Interviewer: How does a helical binder grip a surface where exposed hydrophobic side chains sit near clustered charges? That is the problem on this MazZ domain-containing dATP/dGTP diphosphohydrolase from Alphaproteobacteria.

The target is: MDLKQHLLRQMAFSRATFGTGSRTNGVVDHIRKELEEVQESHGCPSEWVDVVILGLDGLTRSLSFVIEDQDEVADEACRMIVDKQSRNERRDWPDWRTADPDKAIEHDRSAE

The starting minibinder, 85 residues long, is: GYEAEYRRYGETFSRIFRGLAARIESGAMSPEDAEIGATVFIEMVLGTIDEVRELVDPNDPAFQEFRAELEQIAEDMLAVLKAAQ

This is the structural model for those sequences.
Amino acid sequence: MDLKQHLLRQMAFSRATFGTGSRTNGVVDHIRKELEEVQESHGCPSEWVDVVILGLDGLTRSLSFVIEDQDEVADEACRMIVDKQSRNERRDWPDWRTADPDKAIEHDRSAE
Amino acid sequence: GYEAEYRRYGETFSRIFRGLAARIESGAMSPEDAEIGATVFIEMVLGTIDEVRELVDPNDPAFQEFRAELEQIAEDMLAVLKAAQ
């Protein structure tokens, strides 16, 4: 199953189970709790999967407010993920070996 | 360069704008949903400008044209929302 087909399946499930609204605060609340589980489990892959699923739910719910067709919502979500990754690949990042491993690494903004 | 990406973003945001604007203008969306949708759309557009600006020369004419096009789309969405309220 590719990512688009997964999103269409997840969108149908999430609406039936948790309702049709943006659920931004509820999704964020759930992500916060799940991040605690990730840390307590020392990065267990199963706990990371829950974070990924929640992030995708928030993304497609947000896009559903700007795009009516659910197929197009899933298409746009996929495209936004790939585009963001491509942009990040083109940014200037510090050498990770010099960064604090317990902190977020941010891209270099020193370009004028 | 980024010119192909600029064209793709412009085409994508223009298409989404037309669909959302039509729904807001026809009254197919509640006032609350219209405000949420327009706000999310404007943030997507302006956020894209900001992220691309970090990757390019801000004085590059192609980027300036891209920014102007997207800013106009965001302004048009705000105008659609205000006219519907």
């Amino acid at each position: 199953m590719d990512l688009k087909q997964h999103l269409l399946r997840q969108m149908a499930f999430s609406r039936a189970t948790f309702g049709t609204g943006s659920r931004t605060n509820g999704v964020v609340d759930h992500i916060r709790k799940e991040l605690e589980e990730v840390q307590e489990s020392h990065g267990c892959p199963s706990e990371w999967v829950d974070v990924v699923i929640l992030g995708l739910d928030g993304l497609t719910r947000s896009l559903s407010f700007v795009i009516e067709d659910q197929d197009e919502v899933a298409d746009e979500a996929c495209r936004m993920i790939v585009d963001k990754q491509s942009r990040n690949e083109r940014r200037d990042w510090p050498d990770w070996r010099t960064a604090d491993p317990d902190k977020a690494i941010e891209h270099d903004r020193s370009a004028e | 360069g980024y010119e192909a990406e600029y064209r793709r973003y412009g085409e994508t945001f223009s298409r989404i704008f037309r669909g959302l604007a039509a729904r807001i203008e026809s009254g197919a969306m509640s006032p609350e949903d219209a405000e949420i949708g327009a706000t999310v759309f404007i943030e997507m557009v302006l956020g894209t400008i900001d992220e691309v600006r970090e990757l390019v020369d801000p004085n590059d004419p192609a980027f300036q044209e891209f920014r102007a096009e997207l800013e106009q789309i965001a302004e048009d969405m705000l105008a659609v929302l205000k006219a519907a309220q």

Designer: The target offers a hydrophobic patch at Leu63, Phe65, Val66 and Ile67, acids including Glu72, and a basic stretch at Lys84, Arg87, Arg90 and Arg91. The binder meets these mainly with its first two helices. Every structure and binding effect here comes from a prediction model, so treat them as plausible guesses, not measurements.

Interviewer: Each mutant alters the current lead, initially the starting binder. What does Arg23Leu + Leu55Tyr do?

Designer: Predicted binding is greatly reduced. Leu23 still touches the target's Glu68 but cannot make arginine's hydrogen bond to the Val66 backbone. Tyr55 gains a hydrogen bond to the target's Arg90 while losing leucine's contact with Arg91. Either change could be responsible.

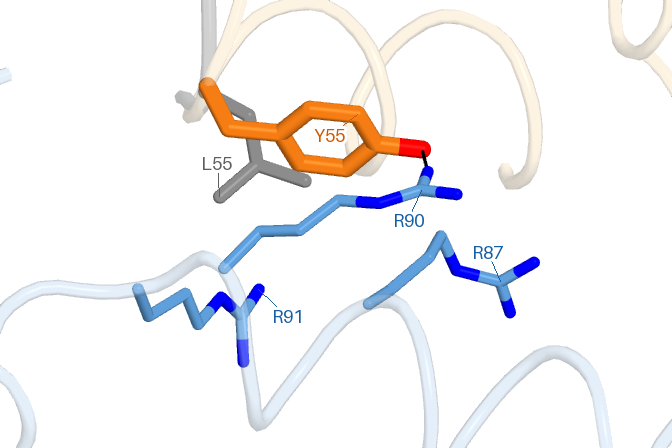
Leu55Tyr beside Arg87, Arg90 and Arg91, with the old side chain gray, the new one orange and target residues blue. Throughout, dashed lines are the polar contacts of just the one model drawn; the text counts only contacts that most of the models share.

Interviewer: What about Val40Thr + Glu51Asp?

Designer: Predicted binding is essentially unchanged, so the current lead stays. Thr40, similar in shape to valine, still rests on the target's Val66. The shorter Asp51 keeps the salt bridges to the target's Lys84 and Arg87 and adds one to Arg91, suggesting that charge matters more here than length.

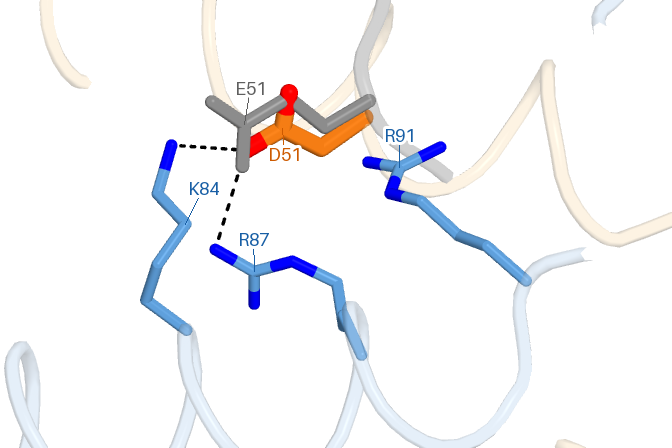
Glu51Asp with the target's Lys84, Arg87 and Arg91.

Interviewer: And Thr12Gln + Leu20Tyr?

Designer: Predicted binding is sharply reduced. Where threonine only grazed the target's Glu76, Gln12 hydrogen-bonds to it and touches Arg79. Tyr20 stays against the target's Val66, but the binder's Arg23 loses its backbone hydrogen bond there. The larger ring may disturb that corner.

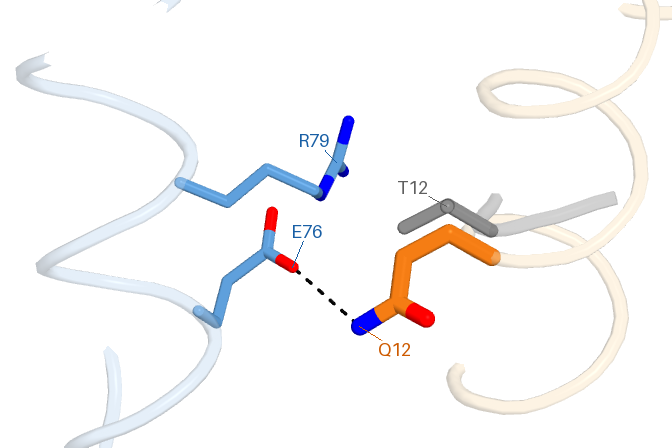
Thr12Gln near the target's Glu76 and Arg79.

Interviewer: How does Gly19Lys + Ile49Val fare?

Designer: Predicted binding is improved, and this becomes the current lead. Gly19 had no stable contact, whereas Lys19 forms a salt bridge with the target's Glu72. Lysine also suits a helix better than glycine. Position 49 stays off the interface, so Lys19 is the likelier cause, though it is not isolated. The target's Val66 gains contact with the binder's Met44, but loses Ile16 and the Arg23 hydrogen bond.

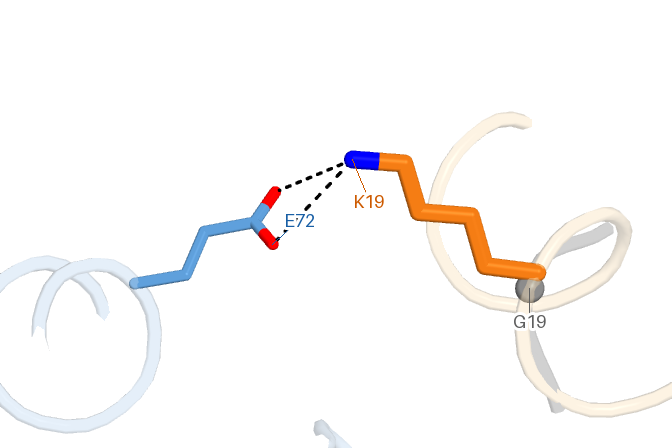
Gly19Lys with the target's Glu72.

Interviewer: What happens with Ser30Pro + Val52Ile?

Designer: The current lead now takes both mutations, as predicted binding is improved. Their own contacts do not explain it: position 30 is in a loop with no lasting target contact, and Ile52, like valine, only brushes the target's Arg87. Elsewhere, the binder's Tyr9 gains a hydrogen bond to the target's Asp83, and Glu54 a salt bridge to Arg109. A stiffer loop or fuller helix packing might adjust the fit.

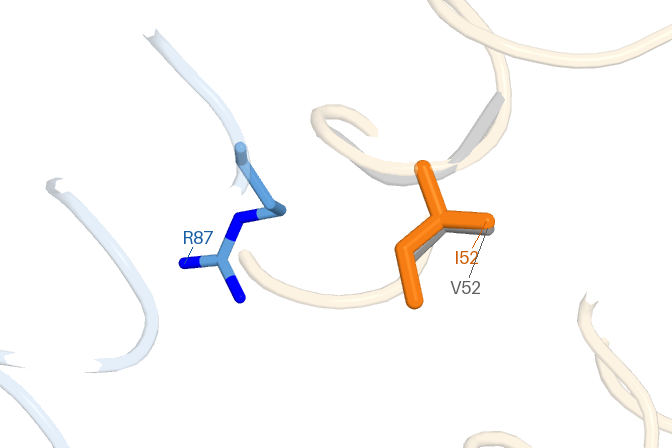
Val52Ile beside the target's Arg87.

Interviewer: And Tyr2Phe + Met29Arg?

Designer: Predicted binding is reduced. Phe2 lies against the target's Arg90 as tyrosine did. Arg29 leans on the target's Phe65 and hydrogen-bonds to its backbone, where methionine hardly reached. These contacts look favorable and leave the decline unexplained.

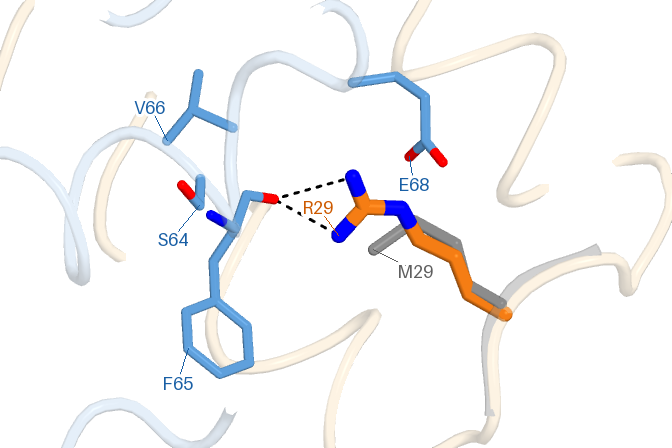
Met29Arg near the target's Ser64, Phe65, Val66 and Glu68.

Interviewer: What does Tyr9Gln + Arg23Leu give?

Designer: A large reduction in predicted binding. Gln9 retains the hydrogen bond to the target's Asp83, but loses tyrosine's bond to Arg87 and its contact with Arg79. Leu23 removes the bond to the target's Val66 backbone, which the current lead has regained. Both mutants containing Arg23Leu fall steeply, which casts suspicion on it without isolating it.

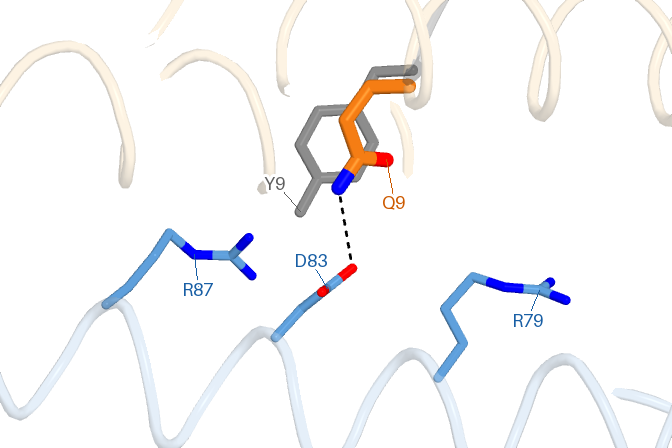
Tyr9Gln with the target's Arg79, Asp83 and Arg87.

Interviewer: What of Thr12Leu + Glu65Leu?

Designer: Predicted binding is about unchanged, and neither mutation is kept. Leu12 settles against the target's Arg79, which threonine only skimmed. The binder's position 65, in its third helix, has no steady contact either way. Since position 12 accepts a larger residue here, Leu20Tyr looks more suspect in the earlier mutant, although glutamine may behave differently from leucine.

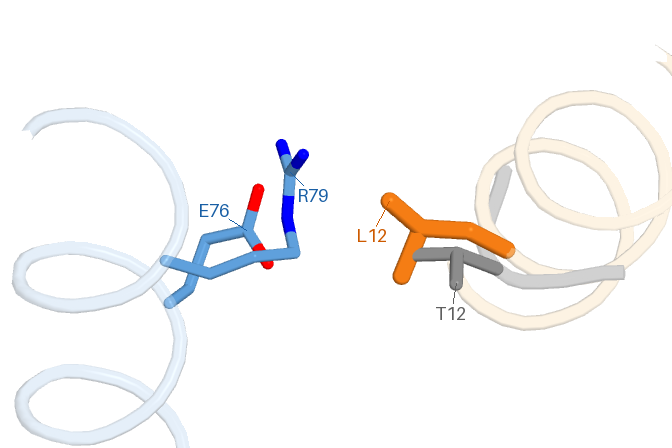
Thr12Leu near the target's Glu76 and Arg79.

Interviewer: How about Leu20Gln + Glu51Leu?

Designer: Predicted binding is greatly reduced, and the model cannot place the binder reliably, so the new contacts are unknown. Leu20 covered the target's Val66, and Glu51 paired with Lys84 and Arg87. Making the first polar and the second hydrophobic plausibly mismatches both regions at once.

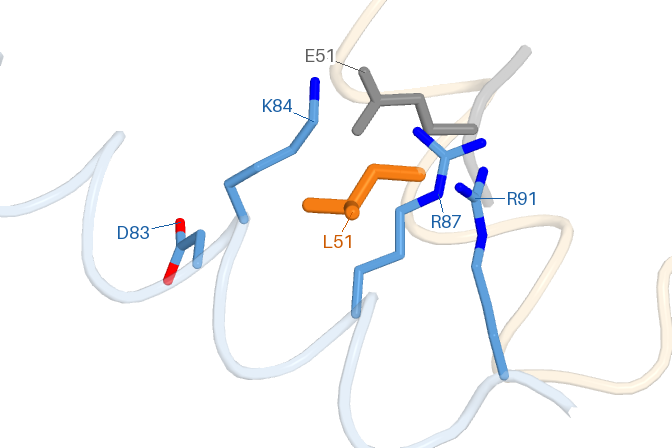
Glu51Leu with the target's Asp83, Lys84, Arg87 and Arg91.

Interviewer: And Asp33Phe + Leu55Asp?

Designer: Here predicted binding is reduced. Phe33 touches the target's Phe65, as aspartate already did. Asp55 forms a salt bridge with the target's Arg91 but gives up leucine's contact with Arg87 and Arg90. Arginine has a hydrocarbon stem as well as a charged tip, and covering those stems may be worth more than the new ion pair.

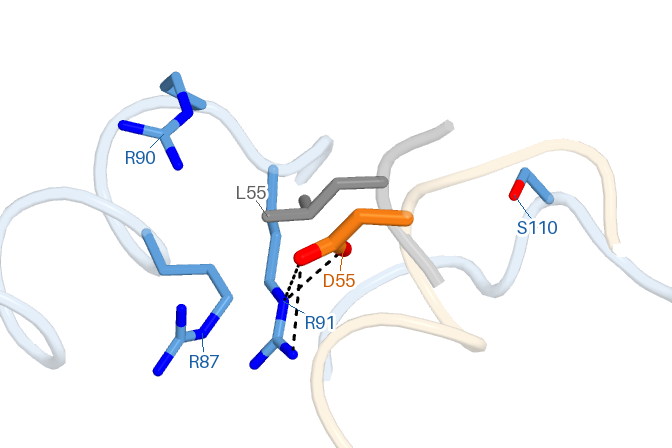
Leu55Asp near the target's Arg87, Arg90, Arg91 and Ser110.

Interviewer: Where does Asp33Ile + Glu54Gln land?

Designer: Below the current lead, with predicted binding reduced. Ile33 maintains contact with the target's Phe65. Gln54 trades salt bridges with the target's Arg91 and Arg109 for a hydrogen bond to Arg91. Removing the charge also ends a likely repulsion from the target's Glu112, but that relief may be smaller than the attraction lost.

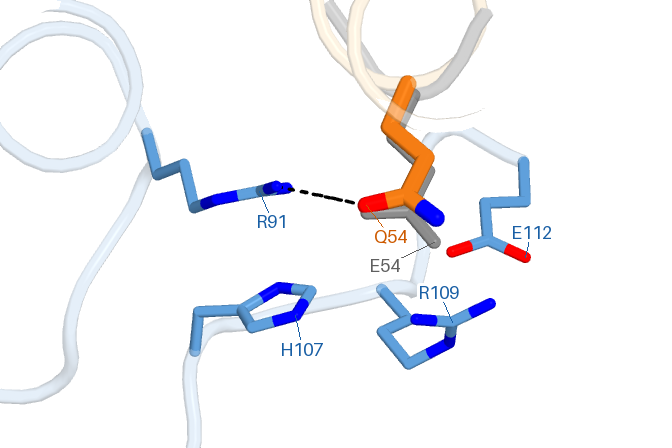
Glu54Gln with the target's Arg91, His107, Arg109 and Glu112.

Interviewer: What about Gly37Ala + Leu55Phe?

Designer: Predicted binding is strongly reduced. Ala37 presses on the target's Phe65, which glycine scarcely met, and Phe55 touches the same arginines as leucine. Contacts shift elsewhere: the binder's Asp33 leaves Phe65 and Met44 leaves Val66, while Ile16 reaches Val66 and new salt bridges appear. Extra bulk at either position may shift how the helices sit.

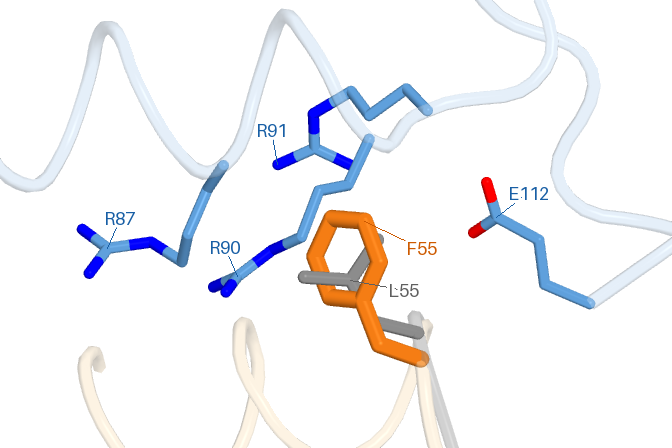
Leu55Phe beside the target's Arg87, Arg90, Arg91 and Glu112.

Interviewer: And Tyr2His + Leu55Glu?

Designer: This pair has reduced predicted binding. His2 loses tyrosine's contact with the target's Arg90. Glu55 forms salt bridges with the target's Arg87 and Arg90 but no longer covers Arg91, and the binder's Glu51 lies less snugly against Lys84. As with aspartate, matching the charge may not make up for leucine's fit.

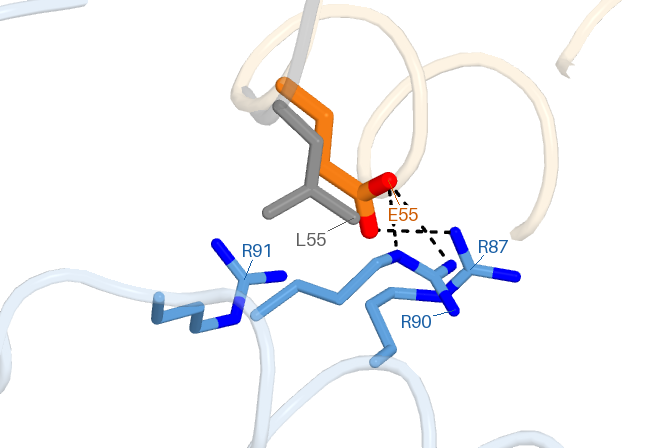
Leu55Glu with the target's Arg87, Arg90 and Arg91.

Interviewer: What follows from Glu5Ser + Glu51Gln?

Designer: Predicted binding is reduced. Ser5 loses the salt bridge to the target's Arg90. Gln51 still lies along the target's Lys84 and Arg87 and hydrogen-bonds to the latter, but cannot form ion pairs. Together with the tolerated Glu51Asp, this suggests that negative charge is useful here.

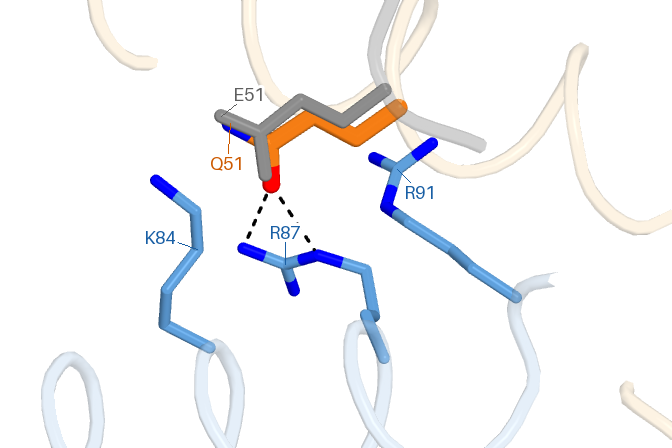
Glu51Gln with the target's Lys84, Arg87 and Arg91.

Interviewer: How does Ile16Glu + Asp33His do?

Designer: Its predicted binding is reduced. Glu16 gives up isoleucine's hydrophobic contact with the target's Ile67 and puts a negative charge near Glu72, which probably repels it. His33 still touches the target's Phe65, while the binder's Met44 loses Val66.

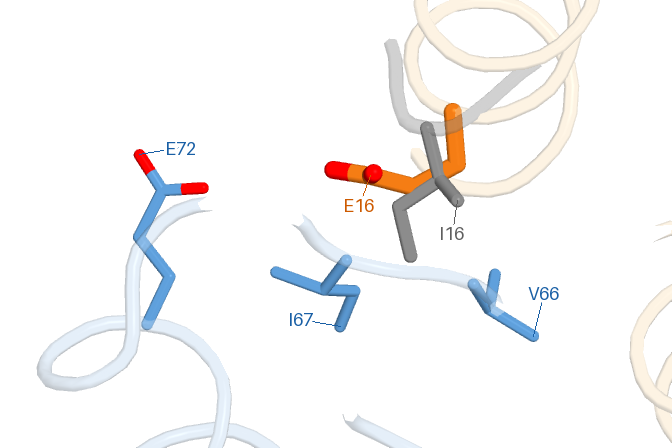
Ile16Glu near the target's Val66, Ile67 and Glu72.

Interviewer: And Leu20Ala + Asp33Ile?

Designer: Predicted binding is reduced. Ala20 hardly reaches the target's Val66, and the binder's Val40 and Met44 lose it too, as though leucine supports the whole cluster. Ile33 stays on the target's Phe65, though it may share the blame.

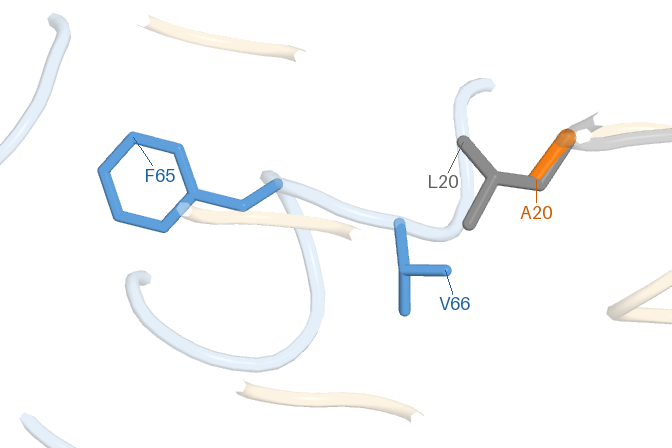
Leu20Ala beside the target's Phe65 and Val66.

Interviewer: Which design comes out best overall?

Designer: The one carrying Gly19Lys + Ser30Pro + Ile49Val + Val52Ile. Its predicted binding is improved over the start, and its interface is modelled with confidence.

Its sequence is: GYEAEYRRYGETFSRIFRKLAARIESGAMPPEDAEIGATVFIEMVLGTVDEIRELVDPNDPAFQEFRAELEQIAEDMLAVLKAAQ

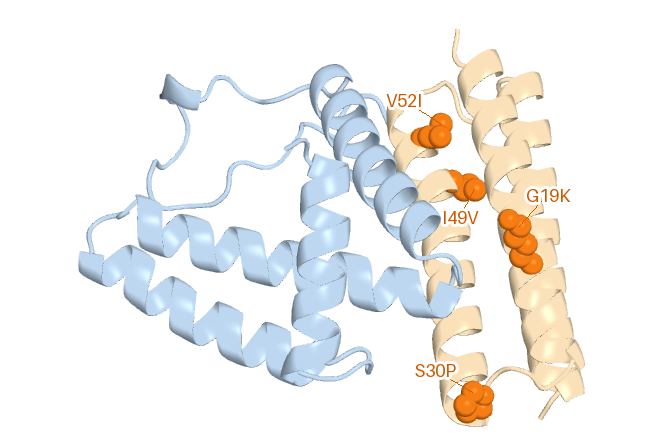
The final complex, with the target pale blue, the binder pale orange and side chains that differ from the start as orange spheres.

Interviewer: So what does this target want from a binder?

Designer: The mutations come in pairs, so preferences at single positions are inferences. At the target's hydrophobic patch, the predictions favor nonpolar cover from the binder's Ile16, Leu20, Ile36, Val40, Phe41 and Met44. Position 20 seems to need leucine's size and character, since larger, smaller and polar replacements all accompany losses. Nearby, they favor Lys19 facing the target's Glu72 and Arg23 reaching the Val66 backbone.

Along the target's basic stretch, they favor acids at binder positions 5, 51 and 54, with Tyr2 against Arg90, Tyr9 bridging Asp83 and Arg87, and Leu55 lying across the arginines. Pro30, Val49 and Ile52 belong to the improved mutants, but any role they play is probably indirect.

The predictions discourage aromatics or acids at 55, an acid at 16, neutralizing the acids that face the basic stretch, and replacing Asp33 with a hydrophobic or aromatic residue. An added hydrogen bond or salt bridge appears to be no bargain when it costs an existing fit.